A valine in one of the target's loops lay at the centre of this site, offering a binder both a nonpolar side chain to cover and a backbone to hydrogen-bond with. The target was immunity protein 26 of a polymorphic toxin system, or possibly one domain of it. All structures and binding outcomes here were computed, not measured.

Target: MAKKFKEGDIFVIPMKGGNYCFGKVLANTWGFFDFCSKEPIFDEEKLKSSSYAFQISVVDAPLKNGQWKIIANMDLTEEERVKKYFYKMDKLSHKVWKTLTGIEEIPTTIEECLSLELCAVYDPVHVLERLEYYFSGEDDPSILYDTKMLEEKGISTM

Starting binder: MDEIVKYILEDARDQFPSKKVEEEAKKIFKEYDDPKEAFKEFAKWLRKRKKDSKQYELHIKSFVRDEKKLFKAYKKQ

This is the structural model for those sequences.
Amino acid sequence: MAKKFKEGDIFVIPMKGGNYCFGKVLANTWGFFDFCSKEPIFDEEKLKSSSYAFQISVVDAPLKNGQWKIIANMDLTEEERVKKYFYKMDKLSHKVWKTLTGIEEIPTTIEECLSLELCAVYDPVHVLERLEYYFSGEDDPSILYDTKMLEEKGISTM
Amino acid sequence: MDEIVKYILEDARDQFPSKKVEEEAKKIFKEYDDPKEAFKEFAKWLRKRKKDSKQYELHIKSFVRDEKKLFKAYKKQ
Repeated sequence: MAKKFKEGDIFVIPMKGGNYCFGKVLANTWGFFDFCSKEPIFDEEKLKSSSYAFQISVVDAPLKNGQWKIIANMDLTEEERVKKYFYKMDKLSHKVWKTLTGIEEIPTTIEECLSLELCAVYDPVHVLERLEYYFSGEDDPSILYDTKMLEEKGISTM
Repeated sequence: MDEIVKYILEDARDQFPSKKVEEEAKKIFKEYDDPKEAFKEFAKWLRKRKKDSKQYELHIKSFVRDEKKLFKAYKKQ
């Protein structure tokens, strides 16, 4: 039977090498914290004082199937209750748009898009790859490519 | 490969970062001569892949609309 999850759920992500990363279910994203730990233990004060490495849209599967175990729940802050925008770039026109769900297309600038996530839904293996790049300090080739395309070809719609 | 197929595959890779999605998209777009028919089959496969995820369903809806607009815009070039 698939497990349920809800806003504020804190989950643990086993990493290569035996360390653990942590995530939180937010308004329209999951936030992945900027630290890892040797133990998969809930530390509320540490989590409250930490930032997110990134906040992205992820398929439900890893929480529903227990691959990433839910270990606690923390209320969302006022800031976390605000839904995050993503950006999209048209492959023909190179015009950029921001969006909450992928459906609405709101005018925006390249400068704003550089601070947004590309509109996408991640599988868990690709979340792990992104976390590995983040913690190793290496640039993620996918993110570098996306940034280069924005800077070189993007066209503001505002 | 038709340039429009390249754009659709790039959109799919962007919106669904997954090797499984990339492989299936390439397979389907090779199996059909008409890119519109291939797209219909690919969208159908996407819908079956990860049901019961609201975020995933929203991304599929967005993708389908984007590609329909792409087909229309490409025809006018």

That valine was Val121. The binder, a 77-residue minibinder, met it with the end of helix 1, the following loop and helix 4. Helix 1 also lay against the target's Lys91 and Leu92, while helix 4 ran past its Gly102 and Ile103 to the charged Lys88 and Glu105.

## Mutant 1: position 17

Once Pro17→Lys was adopted, the binder was predicted to bind more tightly, and this became the running best. Proline had rested against the target's Ala120, Val121 and Tyr122. Lysine kept Ala120 and Tyr122, formed backbone hydrogen bonds with Val121 and Asp123, and made a salt bridge with Asp146. Proline has no backbone NH to donate, so replacing it may have helped the loop pair with the target, quite apart from the added charge.

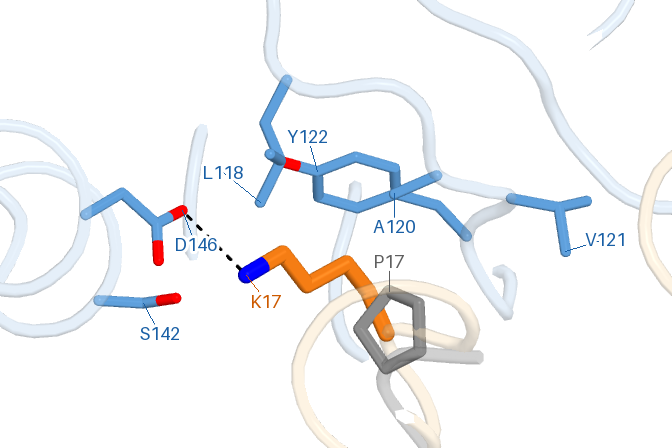
Pro17→Lys near the target's Val121, Tyr122 and Asp146, with the old side chain gray, the new one orange and target residues blue. Throughout, dashed lines are the polar contacts of just the one model drawn; only those that persist from model to model count as bonds in the text.

## Mutant 2: position 16

The Phe16→Leu mutant, built from the running best, was predicted to be neither stronger nor weaker, and was not kept. The loop phenylalanine had covered the target's Val121, which leucine only grazed. An aromatic ring was apparently dispensable here.

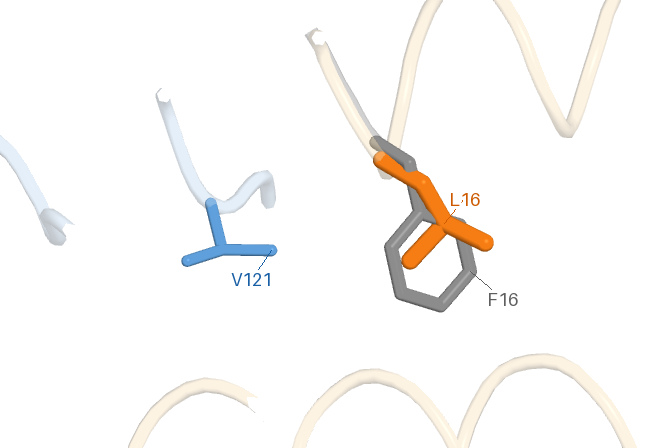
Phe16→Leu beside the target's Val121.

## Mutant 3: positions 56, 59 and 62

Tyr56→Ala, His59→Ile and Ser62→Ala were modelled together and appeared to enhance binding, so all were carried forward in the running best. All lay on helix 4. Ala56 gave up the target's Val59 but kept Val121. Ile59 lost histidine's hydrogen bond to Ser57 and stayed against Cys119, Ala120 and Val121. Ala62 lost serine's hydrogen bonds to Lys88 and Gly102 but nestled against Gly102 and Ile103. Compact nonpolar side chains plausibly suited this surface, though the credit could not be divided.

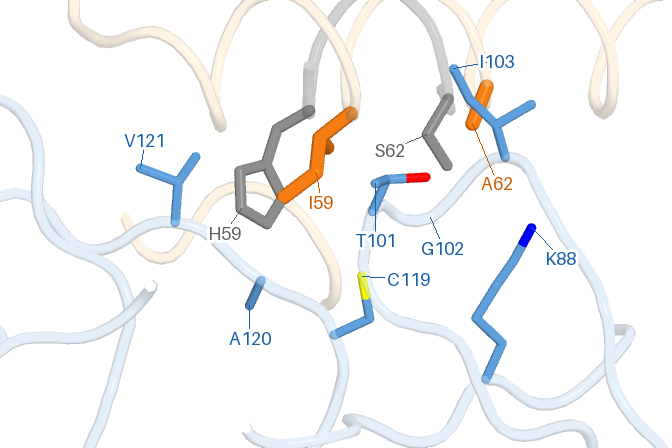
His59→Ile and Ser62→Ala near the target's Gly102, Ile103 and Cys119 to Val121.

## Mutant 4: position 55

After Gln55→His, the binder was expected to bind as before, and glutamine stayed. On helix 4, it had touched the target's Ser57 and hydrogen-bonded to the Thr101 backbone. Histidine did likewise, adding a hydrogen bond to Ser57 and contact with Phe86. Extra contacts need not bring a predicted gain.

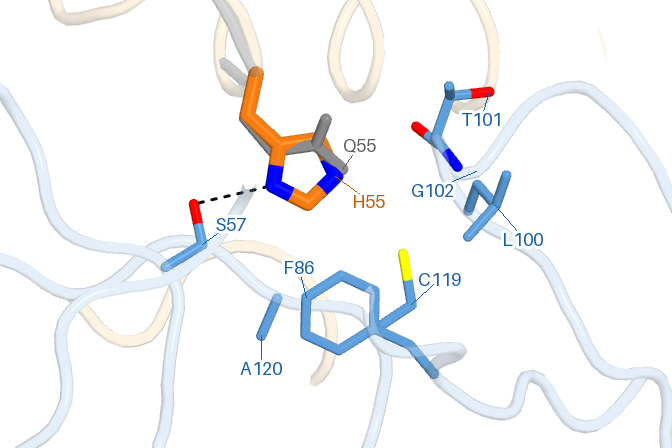
Gln55→His among the target's Ser57, Phe86 and Thr101.

## Mutant 5: positions 15, 19 and 55

With Gln15→Phe, Lys19→Ile and Gln55→Asn, the binder was predicted to bind far more loosely, and the mutant was dropped. Phe15 kept its backbone bond to the target's Val121 and reached Lys88. Ile19, on helix 2, lost lysine's salt bridge to Glu129 and backbone bond to His126, while the shorter Asn55 lost Thr101. The whole binder shifted, making blame hard to assign.

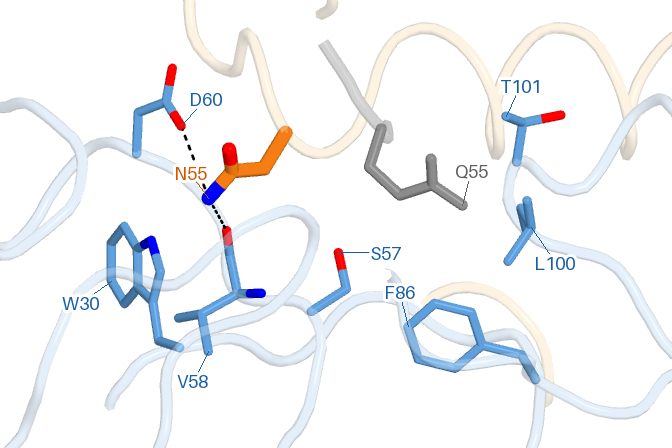
Gln55→Asn near the target's Ser57 and Thr101.

## Mutant 6: positions 16, 59 and 66

The mutant combining Phe16→Leu, Ile59→Leu and Asp66→Val was predicted to be much weaker and was set aside. Leu16 again only skimmed the target's Val121, and Leu59 kept isoleucine's partners. Val66, on helix 4, lost aspartate's salt bridge to the target's Lys88 and made no lasting contact. Since Leu16 alone had been tolerated, the lost bridge was a reasonable suspect, although it was not isolated.

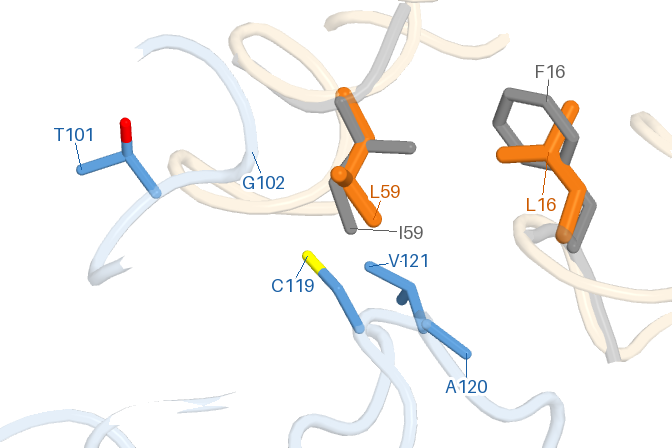
Ile59→Leu and Phe16→Leu around the target's Cys119, Ala120 and Val121.

## Mutant 7: positions 7, 55 and 59

Modelled together, Tyr7→Leu, Gln55→Asn and Ile59→Gln appeared to leave binding unaffected, and the running best stood. Leu7, on helix 1, kept the target's Lys91 but lost Leu92. Asn55 traded the Thr101 backbone for that of Val58, and Gln59 covered the same residues as isoleucine. Position 59 therefore seemed not to need a strictly nonpolar side chain, and Asn55 looked a less likely culprit in mutant 5.

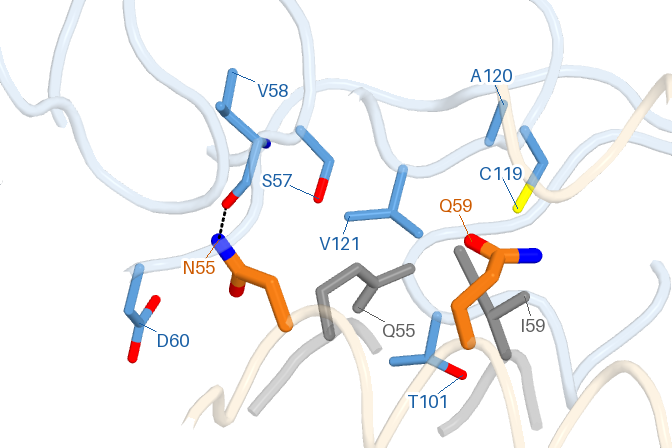
Gln55→Asn and Ile59→Gln near the target's Val58, Thr101 and Val121.

## Mutant 8: position 71

After Phe71→Ile, predicted binding was about the same, and the change was not kept. Neither side chain at this helix 4 position held any steady contact with the target. The binder's Gln55 let go of the target's Thr101 at no evident cost.

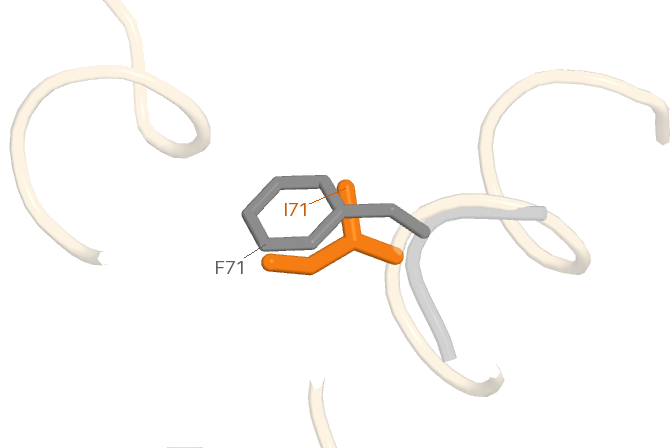
Phe71→Ile, with no target residue close enough to draw.

## Mutant 9: position 62

Once Ala62→Gln was introduced, the binder was predicted to bind more loosely, so alanine stayed. Glutamine kept the contacts with the target's Gly102 and Ile103 and added a hydrogen bond to Lys88. However, the binder's Leu58 and Arg65 both lost their packing against Ile103. The longer side chain probably held helix 4 away from that loop.

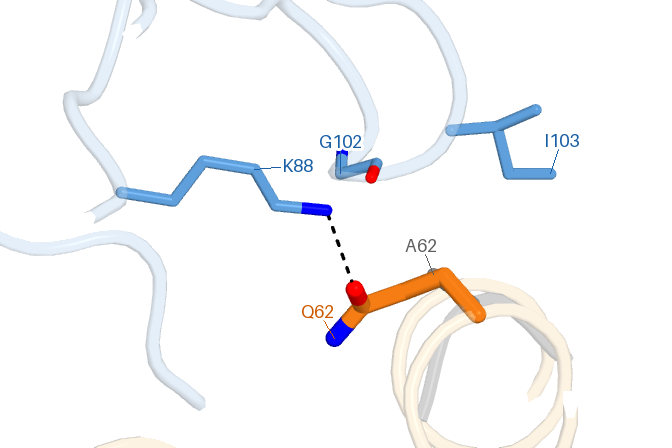
Ala62→Gln beside the target's Lys88, Gly102 and Ile103.

## Mutant 10: position 18

The Ser18→His mutant was the weaker binder in the prediction and was discarded. This loop serine had hydrogen-bonded to the target's Asp123 and, through its backbone, to His126. Histidine still touched Asp123 but made neither bond, and the binder's Arg49 lost its salt bridge to Asp123. A small hydroxyl seemed to fit this polar cluster better than a ring.

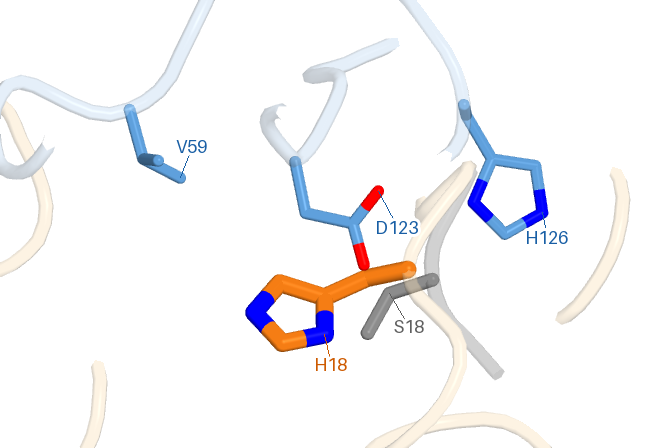
Ser18→His near the target's Asp123 and His126.

## Mutant 11: positions 7, 18 and 55

Tyr7→His, Ser18→Asn and Gln55→Lys, modelled together, appeared to impair binding and were not kept. His7 retained the target's Lys91 and Leu92, and Lys55 swung from Thr101 to Asn28. Asn18 lost the same hydrogen bonds that His18 had. That echo pointed toward position 18 without clearing the other changes.

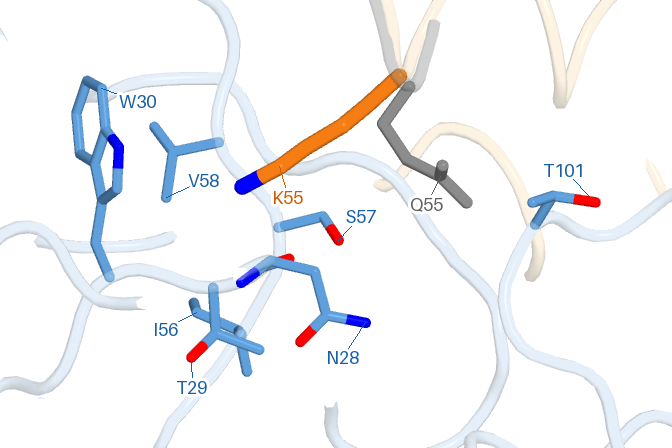
Gln55→Lys near the target's Asn28, Ser57 and Thr101.

## Mutant 12: positions 16, 17 and 58

After Phe16→Trp, Lys17→Gln and Leu58→Trp, the binder was expected to bind more loosely, and the running best stood. Trp16, despite its size, scarcely reached the target's Val121. Gln17 kept the backbone pairing but lost lysine's links to Ala120, His126, Ser142 and Asp146. On helix 4, Trp58 met Thr101 and Ile103 as leucine had. Added bulk, lost contacts or both may have been responsible.

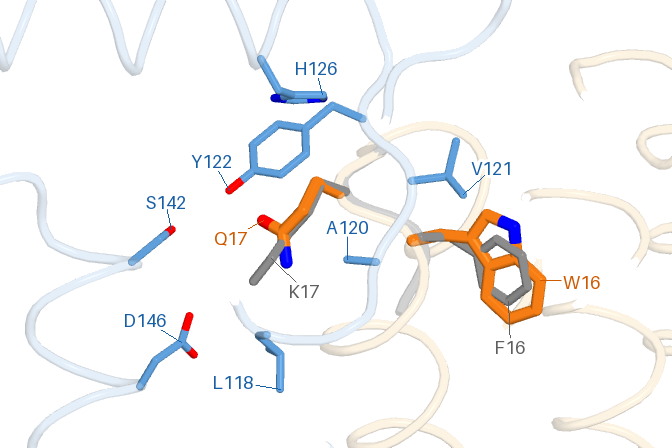
Lys17→Gln and Phe16→Trp near the target's Val121, Ser142 and Asp146.

## Mutant 13: position 16

With Phe16→Ala in place, predicted binding was far looser, so phenylalanine stayed. Alanine only brushed the target's Val121, and the binder's Lys17 lost its backbone bonds to Val121 and Asp123. Leucine had also made little contact yet had been tolerated alone. Position 16 may therefore have needed enough bulk to hold the loop in shape for pairing.

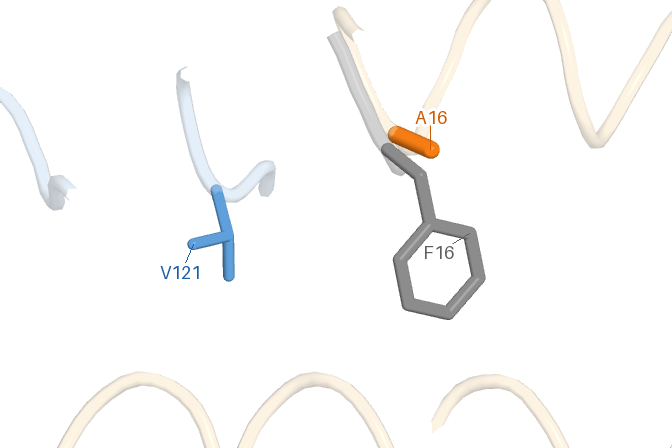
Phe16→Ala beside the target's Val121.

## Mutant 14: positions 7, 11 and 13

The mutant carrying Tyr7→Glu, Asp11→Tyr and Arg13→Met was predicted to be weaker and was dropped. All these changes lay on helix 1. Glu7 largely withdrew from the target's Lys91 and Leu92, while Tyr11 touched Lys91 as aspartate had. Met13 lost arginine's hydrogen bond and packing with Tyr145, and the binder's Lys19 lost its bridge to the target's Glu129. The cost may have been shared among these losses.

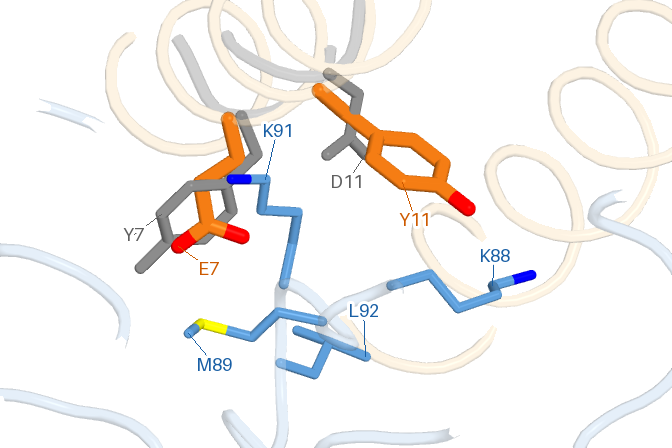
Asp11→Tyr and Tyr7→Glu near the target's Lys91 and Leu92.

## Mutant 15: positions 17, 59 and 70

Modelled together, Lys17→Thr, Ile59→Leu and Leu70→Met appeared to leave binding unchanged and were not adopted. Thr17 lost the target's Ser142 and Asp146 but kept the backbone bonds to Val121 and Asp123. Leu59 still met Ala120 and Val121, and Met70, on helix 4, took over leucine's contact with Leu92. This suggested that backbone pairing mattered more than charge at position 17, and it strengthened the suspicion of Val66 in mutant 6.

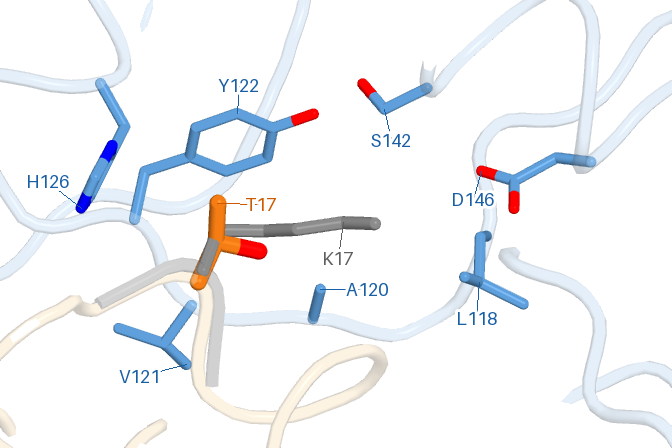
Lys17→Thr near the target's Val121, Tyr122, His126 and Asp146.

## Mutant 16: positions 15, 17 and 52

After Gln15→Tyr, Lys17→Val and Asp52→Lys, the binder was expected to bind far more loosely, and none was kept. Tyr15 and Val17 both lost their backbone bonds to the target's Val121, and Val17 hardly reached Asp123. Lys52, on helix 3, lost aspartate's contact with the target's Val59 and backbone bond to Asp60. The central pairing had come apart, though no single change could be blamed.

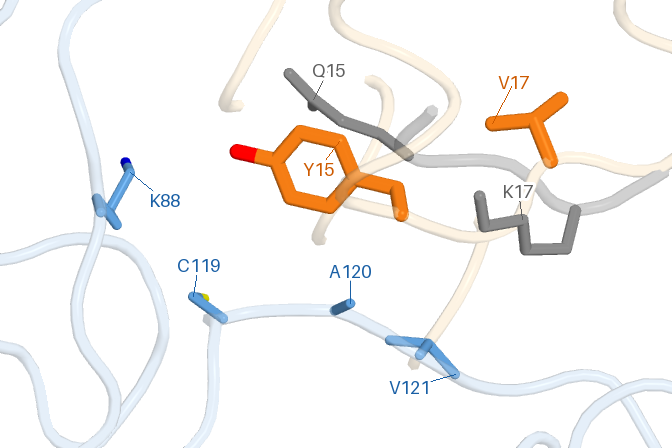
Lys17→Val and Gln15→Tyr near the target's Lys88 and Val121, with the old binder laid onto the new pose.

## Mutant 17: position 11

Once Asp11→Asn was made, the binder was predicted to bind as before, and aspartate stayed. Both side chains leaned against the target's Lys91. Aspartate had formed no salt bridge there in the running best, which may explain why its charge was expendable.

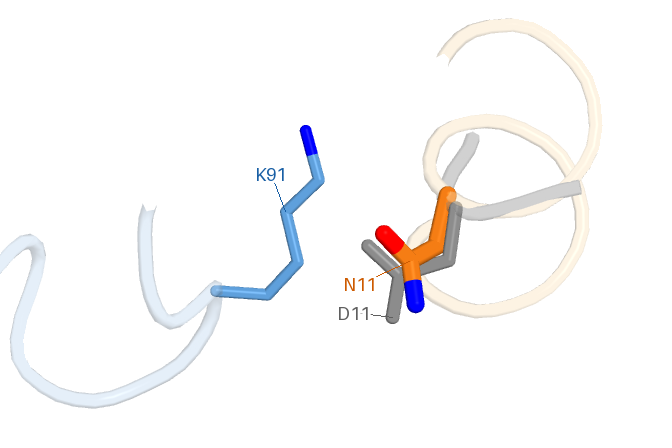
Asp11→Asn beside the target's Lys91.

## Mutant 18: positions 10, 53 and 59

The mutant with Glu10→Ile, Ser53→Glu and Ile59→Tyr was predicted to be much weaker and was set aside. Each new side chain gained target contacts: Ile10 with Lys91, Glu53 with Val59 and the Asp60 backbone, and Tyr59 with Ser57 and Thr101. Meanwhile the binder's Tyr7, Asp14 and Asp52 lost packing. Crowding was possible, but the contacts did not clearly explain so large a drop.

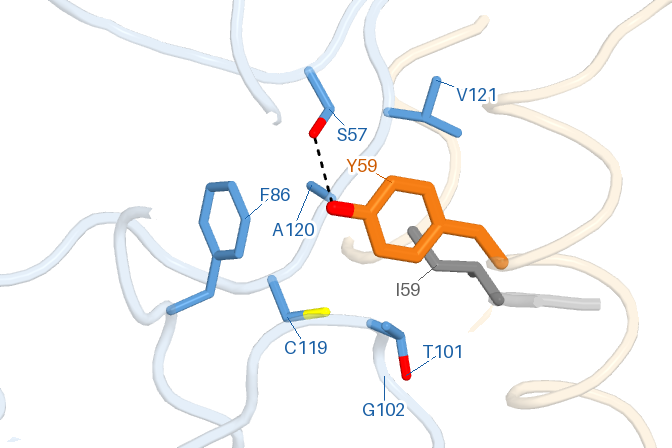
Ile59→Tyr among the target's Ser57, Thr101 and Cys119 to Val121.

## Mutant 19: position 53

Ser53→Pro, modelled alone, appeared to impair binding severely and was not kept. Neither residue, in the loop before helix 4, did more than graze the target. The binder's neighbouring Asp52, however, left the target's Val59 and came close to the like-charged Asp60, although it gained a salt bridge to Lys64. Proline's rigid backbone probably reshaped the turn.

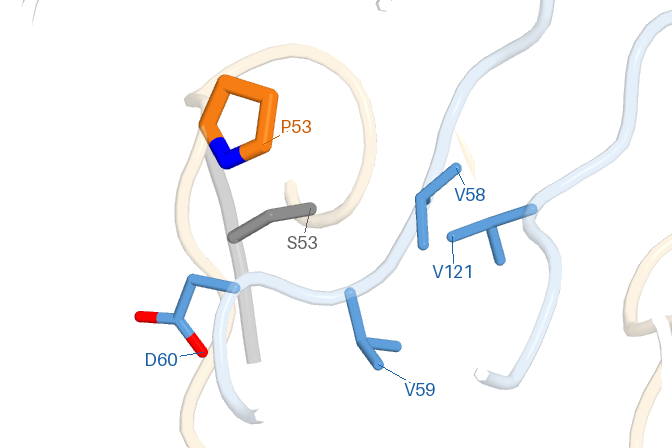
Ser53→Pro near the target's Val58, Val59 and Asp60.

## What this target wants

The best design was mutant 3, carrying Pro17→Lys, Tyr56→Ala, His59→Ile and Ser62→Ala. It was predicted to bind far better than the start, with a confidently modelled interface.

Final binder: MDEIVKYILEDARDQFKSKKVEEEAKKIFKEYDDPKEAFKEFAKWLRKRKKDSKQAELIIKAFVRDEKKLFKAYKKQ

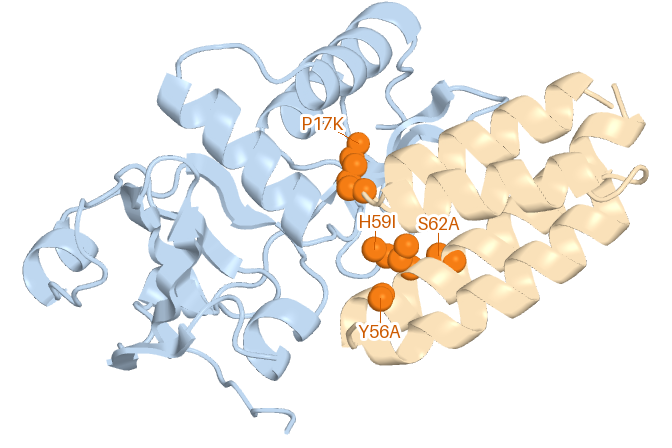
The final complex, with the target pale blue, the binder pale orange and side chains that differ from the start as orange spheres.

Above all, the predictions favored a binder whose residues 15 to 17 paired backbone to backbone with the target's Val121 and Asp123. Around that pairing they favored phenylalanine or leucine at 16 and serine at 18. Lysine at 17 also reached the target's Asp146, though threonine was tolerated alongside other changes.

On helix 4, they favored alanine at 56, a medium-sized side chain at 59 over the target's Cys119 to Val121, and alanine at 62 against Gly102 and Ile103. Keeping the binder's Asp66 opposite the target's Lys88, and its Arg13 against Tyr145, also seemed prudent, though neither was tested alone. Positions 11, 55 and 71 accepted substitutions without predicted gain.

The clearest things to avoid, by these predictions, were proline at 17 or 53, alanine at 16, histidine at 18 and glutamine at 62. Aromatic rings at 15 and tyrosine at 59 were suspect on weaker evidence, having appeared only in combinations.